The target is translation initiation factor 1A.

Target sequence: MSRGHQTQEVRRVRTPRRGEIPGVVEQIMGHGKLKVRCADGHIRLGRIPGKMKKRIWIREGDVVLVKPWEFQSEEKADIVWRYTRTESNWLERKGYLKL

Starting binder: GEEEEEDIEWLNELILFEFYSLFDYLIRNMPGLFSRRDLRDIRRQHRIMERVRREPEGELDDEEFEDLDRVLKRLIRKRSFRRGLRAWRRRVEQ

A model of the two together, with the target as the first chain:
Amino acid sequence: MSRGHQTQEVRRVRTPRRGEIPGVVEQIMGHGKLKVRCADGHIRLGRIPGKMKKRIWIREGDVVLVKPWEFQSEEKADIVWRYTRTESNWLERKGYLKL
Amino acid sequence: GEEEEEDIEWLNELILFEFYSLFDYLIRNMPGLFSRRDLRDIRRQHRIMERVRREPEGELDDEEFEDLDRVLKRLIRKRSFRRGLRAWRRRVEQ
């Protein structure tokens, strides 16, 4: 029974990997699309992947992680992660949201 | 047919918020299109999504996800459901 309080409940916030950019959901556009204001200054149309569509309720104001498409990379991206409020607060304190 | 396949593709692109909006619309505006069983399934999914909508981290668990997927796969094959889907699309796409 050793140490349940130190393992699964202490988790690190996923940080952006190569090619991934944090952003804030500005608008739910319908048809599985989100308008995302990204940390690099671009506003992108974000596509939600199938595994998230029927499972996660994404709201305006949520902080997400996007991966720009290779084509139209300044306009289009895939959503790869949705942060909780606690996680997004941590990201803000560490400066990831402004970058 | 071709219209059914288009409806399936459209449904597959929806996100959880949109499924809630769709089911809410069907319950309020078109309940008479559905059998007792189908309406019961629609109402159950609507209740589950209502809970998820209110929760801060809003997410279906595995059982709820599989249940929604199963219900959607069955309903999309029904002309009544596809008719309701198209009516809802017109309502929200203006």

All structures and binding outcomes here are computed predictions, not experimental measurements.

Versus the starting design, L16Y+E57Y is predicted to bind far worse. Binder L16 makes a main-chain hydrogen bond with target K53 and rests against I56 and W57, while binder E57 contacts target R82 and T84. With both tyrosines, the binder cannot be placed reliably. The rings may be too bulky, but neither mutation can be blamed alone, and the starting design remains the incumbent.

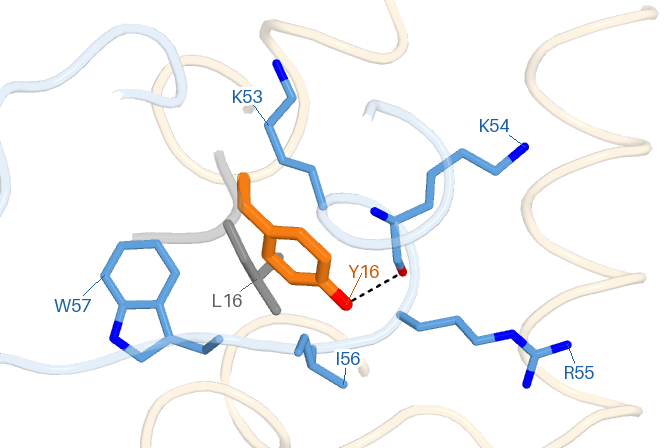
L16Y beside target K53, I56 and W57, with the old side chain gray, the new one orange and target residues blue. These views use one predicted model apiece and draw its polar contacts as dashes; the discussion ignores those that don't recur across predictions.

Let's talk about N12W, which badly hurts predicted binding. N12, in the binder's first helix, hydrogen-bonds to target K53 through its backbone. Tryptophan could in principle keep that bond, so its size may be the trouble, though this candidate yields no dependable pose to check.

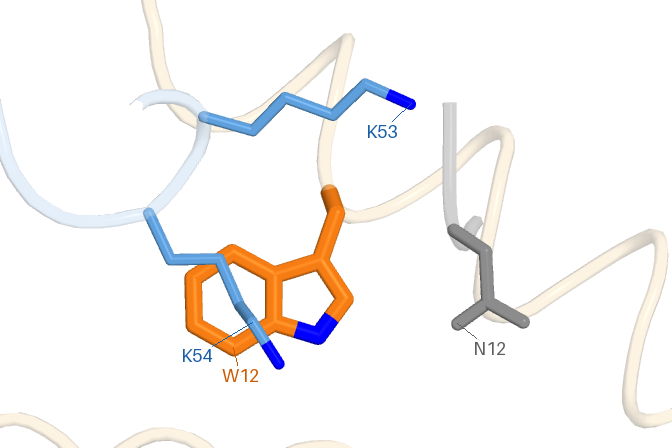
N12W laid onto the incumbent's pose, near target K53 and K54.

With E13D, the binder's modelled affinity holds about steady. The glutamate lies against target H31, bonds to the G32 backbone and forms a salt bridge with K53. The shorter aspartate keeps only the salt bridge, suggesting that the charge pair is the useful part. E13 stays.

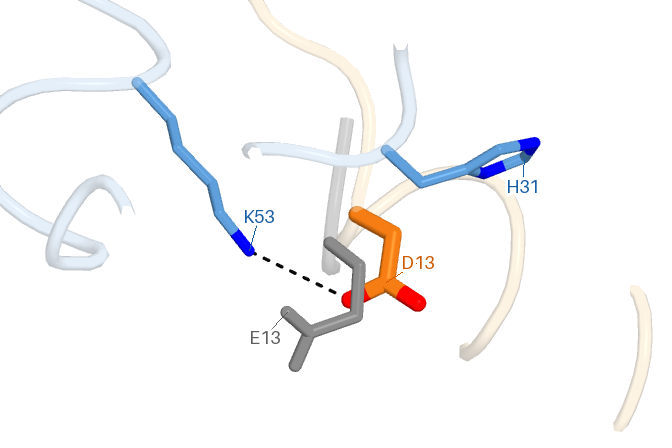
E13D with target H31 and K53.

Next comes F17P, and predicted affinity is sharply up. In the binder's second helix, phenylalanine touches target I28 and W57; proline keeps only W57, and binder I15 also leaves target G32. Lost contacts do not explain a gain, but proline often suits a helix's first turn and may hold this segment in its binding shape. This candidate becomes the incumbent.

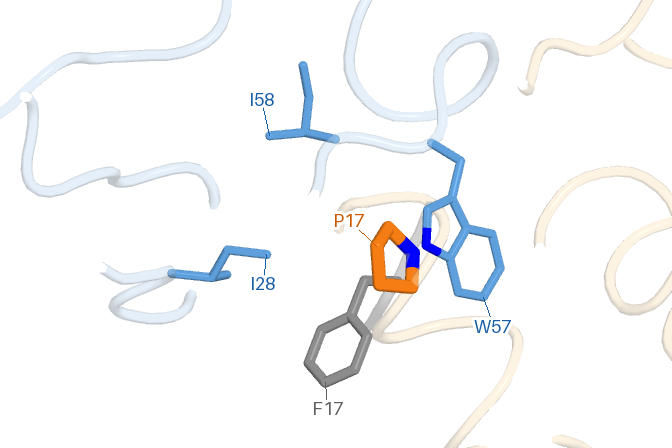
F17P with target I28, W57 and I58.

Against the new incumbent, W10F is predicted to bind about equally well. The first-helix tryptophan leans on target H31 and hydrogen-bonds to it. Phenylalanine, lacking the indole NH, makes no lasting contact, and binder E18 slips off target G30. These contacts appear dispensable, though W10 is retained.

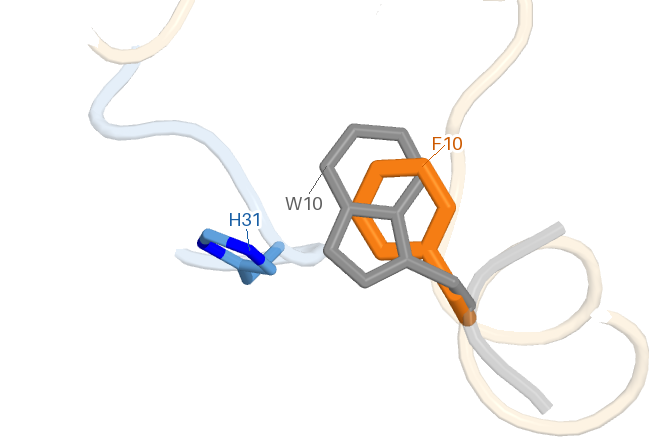
W10F beside target H31.

Consider P17E+D61S, which hurts predicted binding. Glutamate still meets target W57, and loop position 61 only grazes target R55 as either residue. Binder E59 even gains a salt bridge to that arginine. The contacts offer little explanation; losing proline's rigidity is plausible, but the pair does not isolate it. Neither mutation is kept.

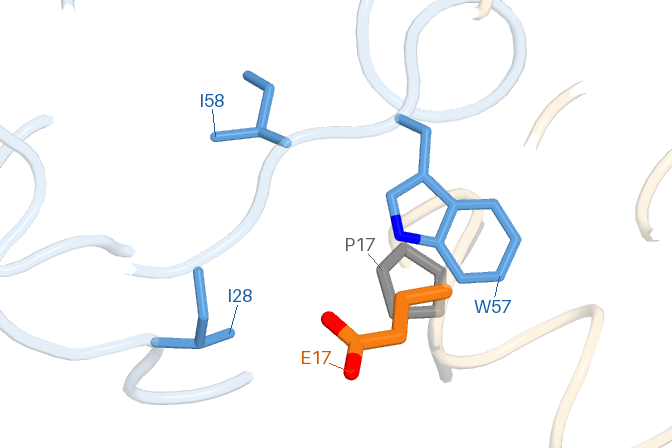
P17E with target I28, W57 and I58.

When the binder takes D62W, its computed affinity falls steeply. D62, in the fourth helix, forms a salt bridge with target R55, which tryptophan scarcely reaches. The pose shifts, and binder E59 settles against the arginine in a salt bridge of its own. That apparently cannot make up for replacing a small, well-placed acid with a large ring, so D62 stays.

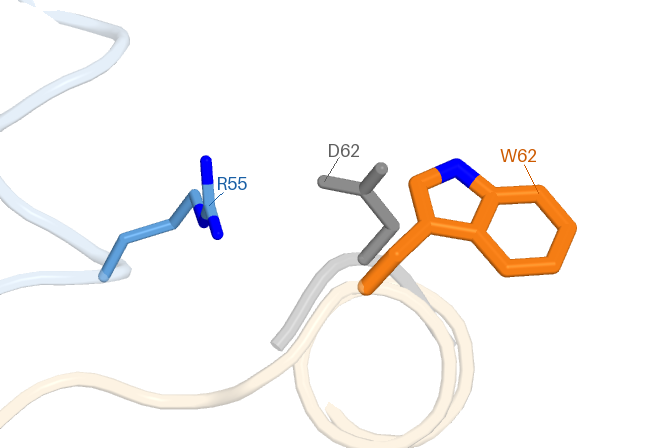
D62W beside target R55.

For F19V+E57D, predicted affinity is up. Valine keeps the second helix's contact with target K54. In the binder's loop, aspartate preserves the contacts with target R82 and T84 and adds a hydrogen bond to the R85 backbone. A short carboxylate suits the exposed amides where a helix begins, as one does here. Meanwhile, target K54 trades its salt bridge with binder D69 for bonds to the backbones of binder L11, N12 and L14, and binder I15 and E18 lose their packing against target I48 and G30. Either mutation could be responsible, and both go forward.

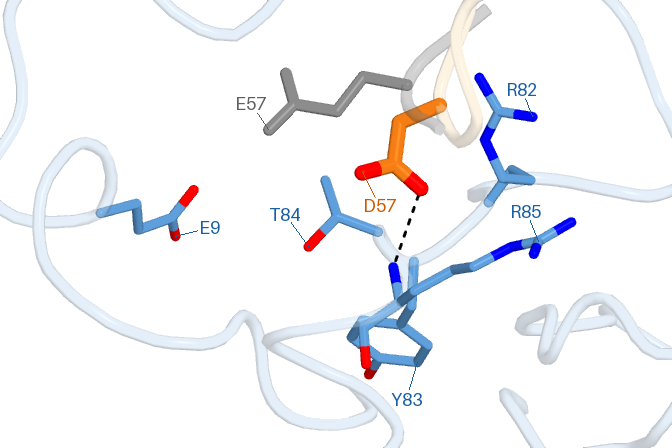
E57D with target R82, Y83, T84 and R85.

Compared with that incumbent, L11F+D24S+P56Q is predicted to bind better. The mutated positions reveal little: 11 keeps its backbone bond to target K54, 24 still has no steady partner, and 56 still lies against target R85. Elsewhere, binder W10 and E18 gain contacts with target H31, and binder I15 moves from target K53 to G32. A closer fit around that target loop may explain the gain, with no single mutation earning the credit. All three are kept.

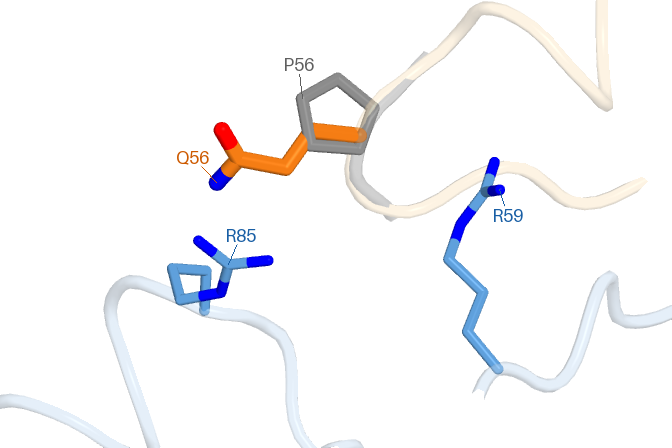
P56Q with target R59 and R85.

Now take L60F+D62I+F65V, which greatly weakens modelled binding. All three original residues engage target R55. Afterwards, binder F60 only brushes target K54 and R55, isoleucine cannot form the salt bridge, and binder V65 retains target R55 but loses K51 and K54. Several contacts with target H31 and G32 also go. Dismantling the arginine's surroundings is the likely cost, and the incumbent stands.

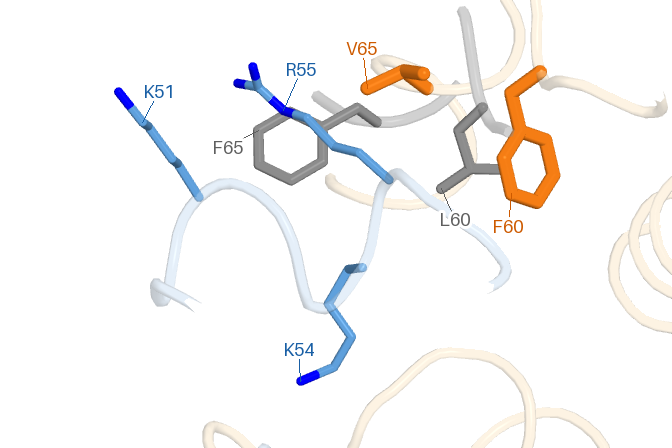
F65V and L60F with target K51, K54 and R55.

Through Q56L+D57P the binder's loop is altered, and expected affinity barely moves. Position 56 switches from target R85 to R59. Proline keeps target T84 but gives up the hydrogen bonds to R82 and R85, while binder E18 picks up target G30. Those bonds may be worth little, or new packing and a stiffer loop may offset their loss. The pair is not adopted.

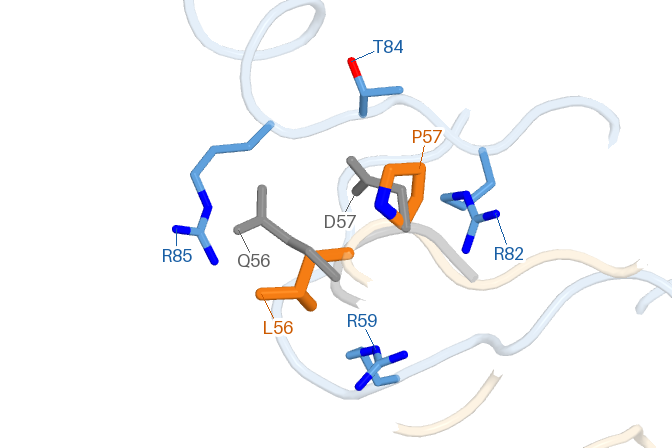
D57P and Q56L with target R59, R82, T84 and R85.

On to R53K+D57K, where predicted affinity is far down. Binder R53, in the third helix, rests on target W57 and bonds through its backbone to R59; binder D57 sits by target R82, T84 and R85. The candidate has no trustworthy pose. A lysine among those target arginines could be repelled, although losing the binder's own arginine may matter too. Both mutations are dropped.

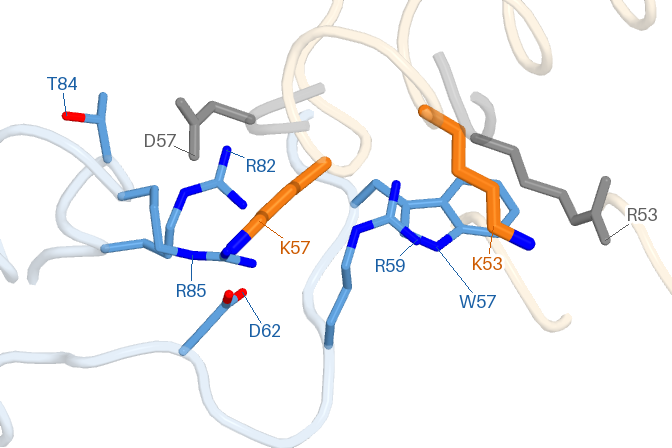
D57K and R53K laid onto the incumbent's pose, near target W57, R59, R82 and R85.

Versus the incumbent, Q56G is predicted to bind worse. Glycine gains a backbone bond to target R59 but has no side chain to lay against R85, and binder I15 and E18 lose contacts at target H31 and G32. Proline, glutamine and leucine each offer packing here, so glycine may be too bare or too flexible. Q56 stays.

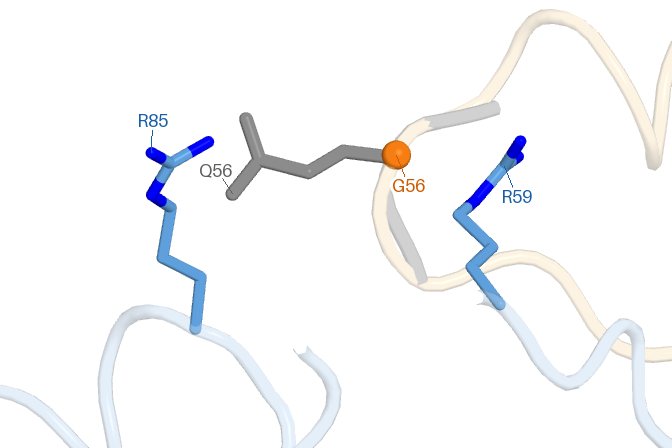
Q56G with target R59 and R85.

Let's look at F65V alone, which leaves predicted binding essentially unchanged. The fourth-helix phenylalanine spans target K51, K54 and R55, whereas valine reaches only R55, and binder F11 loses its backbone bond to target K54. The ring seems optional, which points to positions 60 and 62 in the earlier L60F+D62I+F65V candidate. The incumbent keeps F65.

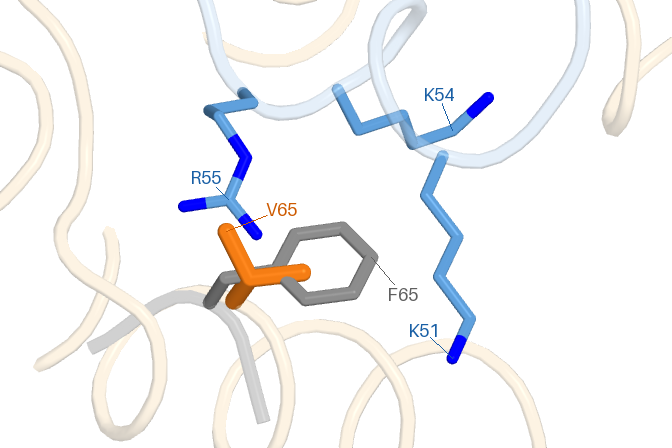
F65V with target K51, K54 and R55.

With E18Q+Q56Y+F65Y, computed affinity drops a long way. Binder Y65 preserves the phenylalanine's contacts, but Y56 merely skims target R59 and R85. Binder Q18 loses the glutamate's hydrogen bonds to the backbone of target H31 and G32, perhaps because a neutral amide is a weaker acceptor, and binder W10 loses its backbone bond to that histidine. Suspicion falls on 18 and 56, without separating them. None of the three is kept.

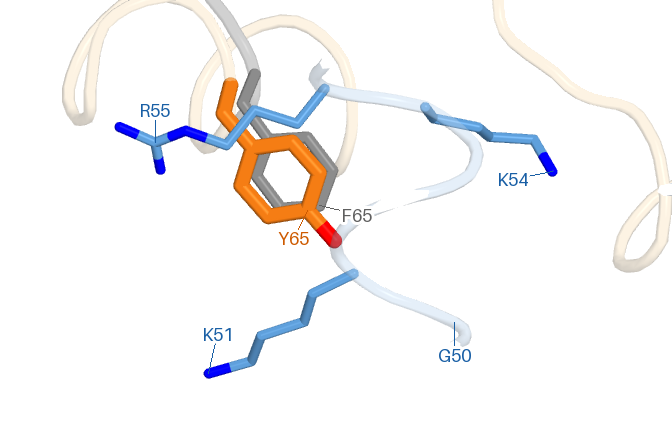
F65Y with target G50, K51, K54 and R55.

For L60D, the prediction is much lower affinity. The loop leucine lies along target R55 and holds it with backbone hydrogen bonds. Aspartate might seem a natural partner for arginine, yet it makes no stable target contact; binder D69 pairs with that arginine instead, and contacts at target H31 and G32 loosen. Since phenylalanine also sat poorly here, the position probably needs leucine's shape as well as its hydrophobicity. L60 stays.

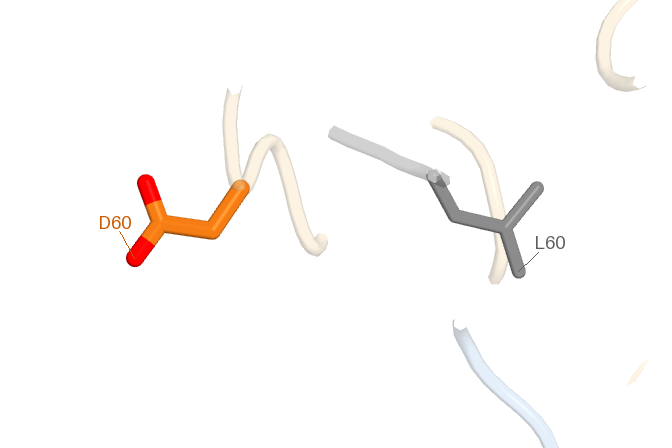
L60D, with the earlier binder laid onto the new pose.

The best design overall carries L11F+F17P+F19V+D24S+P56Q+E57D. It is predicted to bind far better than the start, with a confidently modelled interface.

Its sequence: GEEEEEDIEWFNELILPEVYSLFSYLIRNMPGLFSRRDLRDIRRQHRIMERVRREQDGELDDEEFEDLDRVLKRLIRKRSFRRGLRAWRRRVEQ

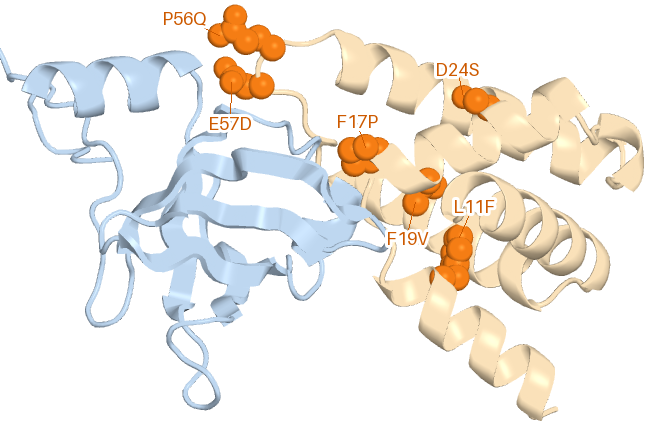
The whole final complex, with the target pale blue, the binder pale orange and side chains that differ from the start as orange spheres.

The predictions favor a binder that grips the target's largely basic stretch from K53 to R59 with backbone hydrogen bonds, nonpolar packing and a few well-placed acids. The clearest preferences surround target R55, which wants leucine at binder position 60 and a small acid at 62; either phenylalanine or valine serves at 65. Target W57 is covered by binder L16, P17, Y20, V52 and R53, with proline strongly favored over phenylalanine at 17. Either acid at binder 13 pairs with target K53.

On the flanks, the favored design sets binder E18 against the backbone of target H31 and G32, and binder D57 beside target R82 and R85, although neither is tested alone and proline at 57 is tolerated alongside leucine at 56. The predictions argue against tryptophan at binder 12 or 62, aspartate at 60 and glycine at 56. Less certainly, because they come in combinations, they also disfavor tyrosine at 16, 56 or 57, lysine at 53 or 57, and loss of the charge at 18.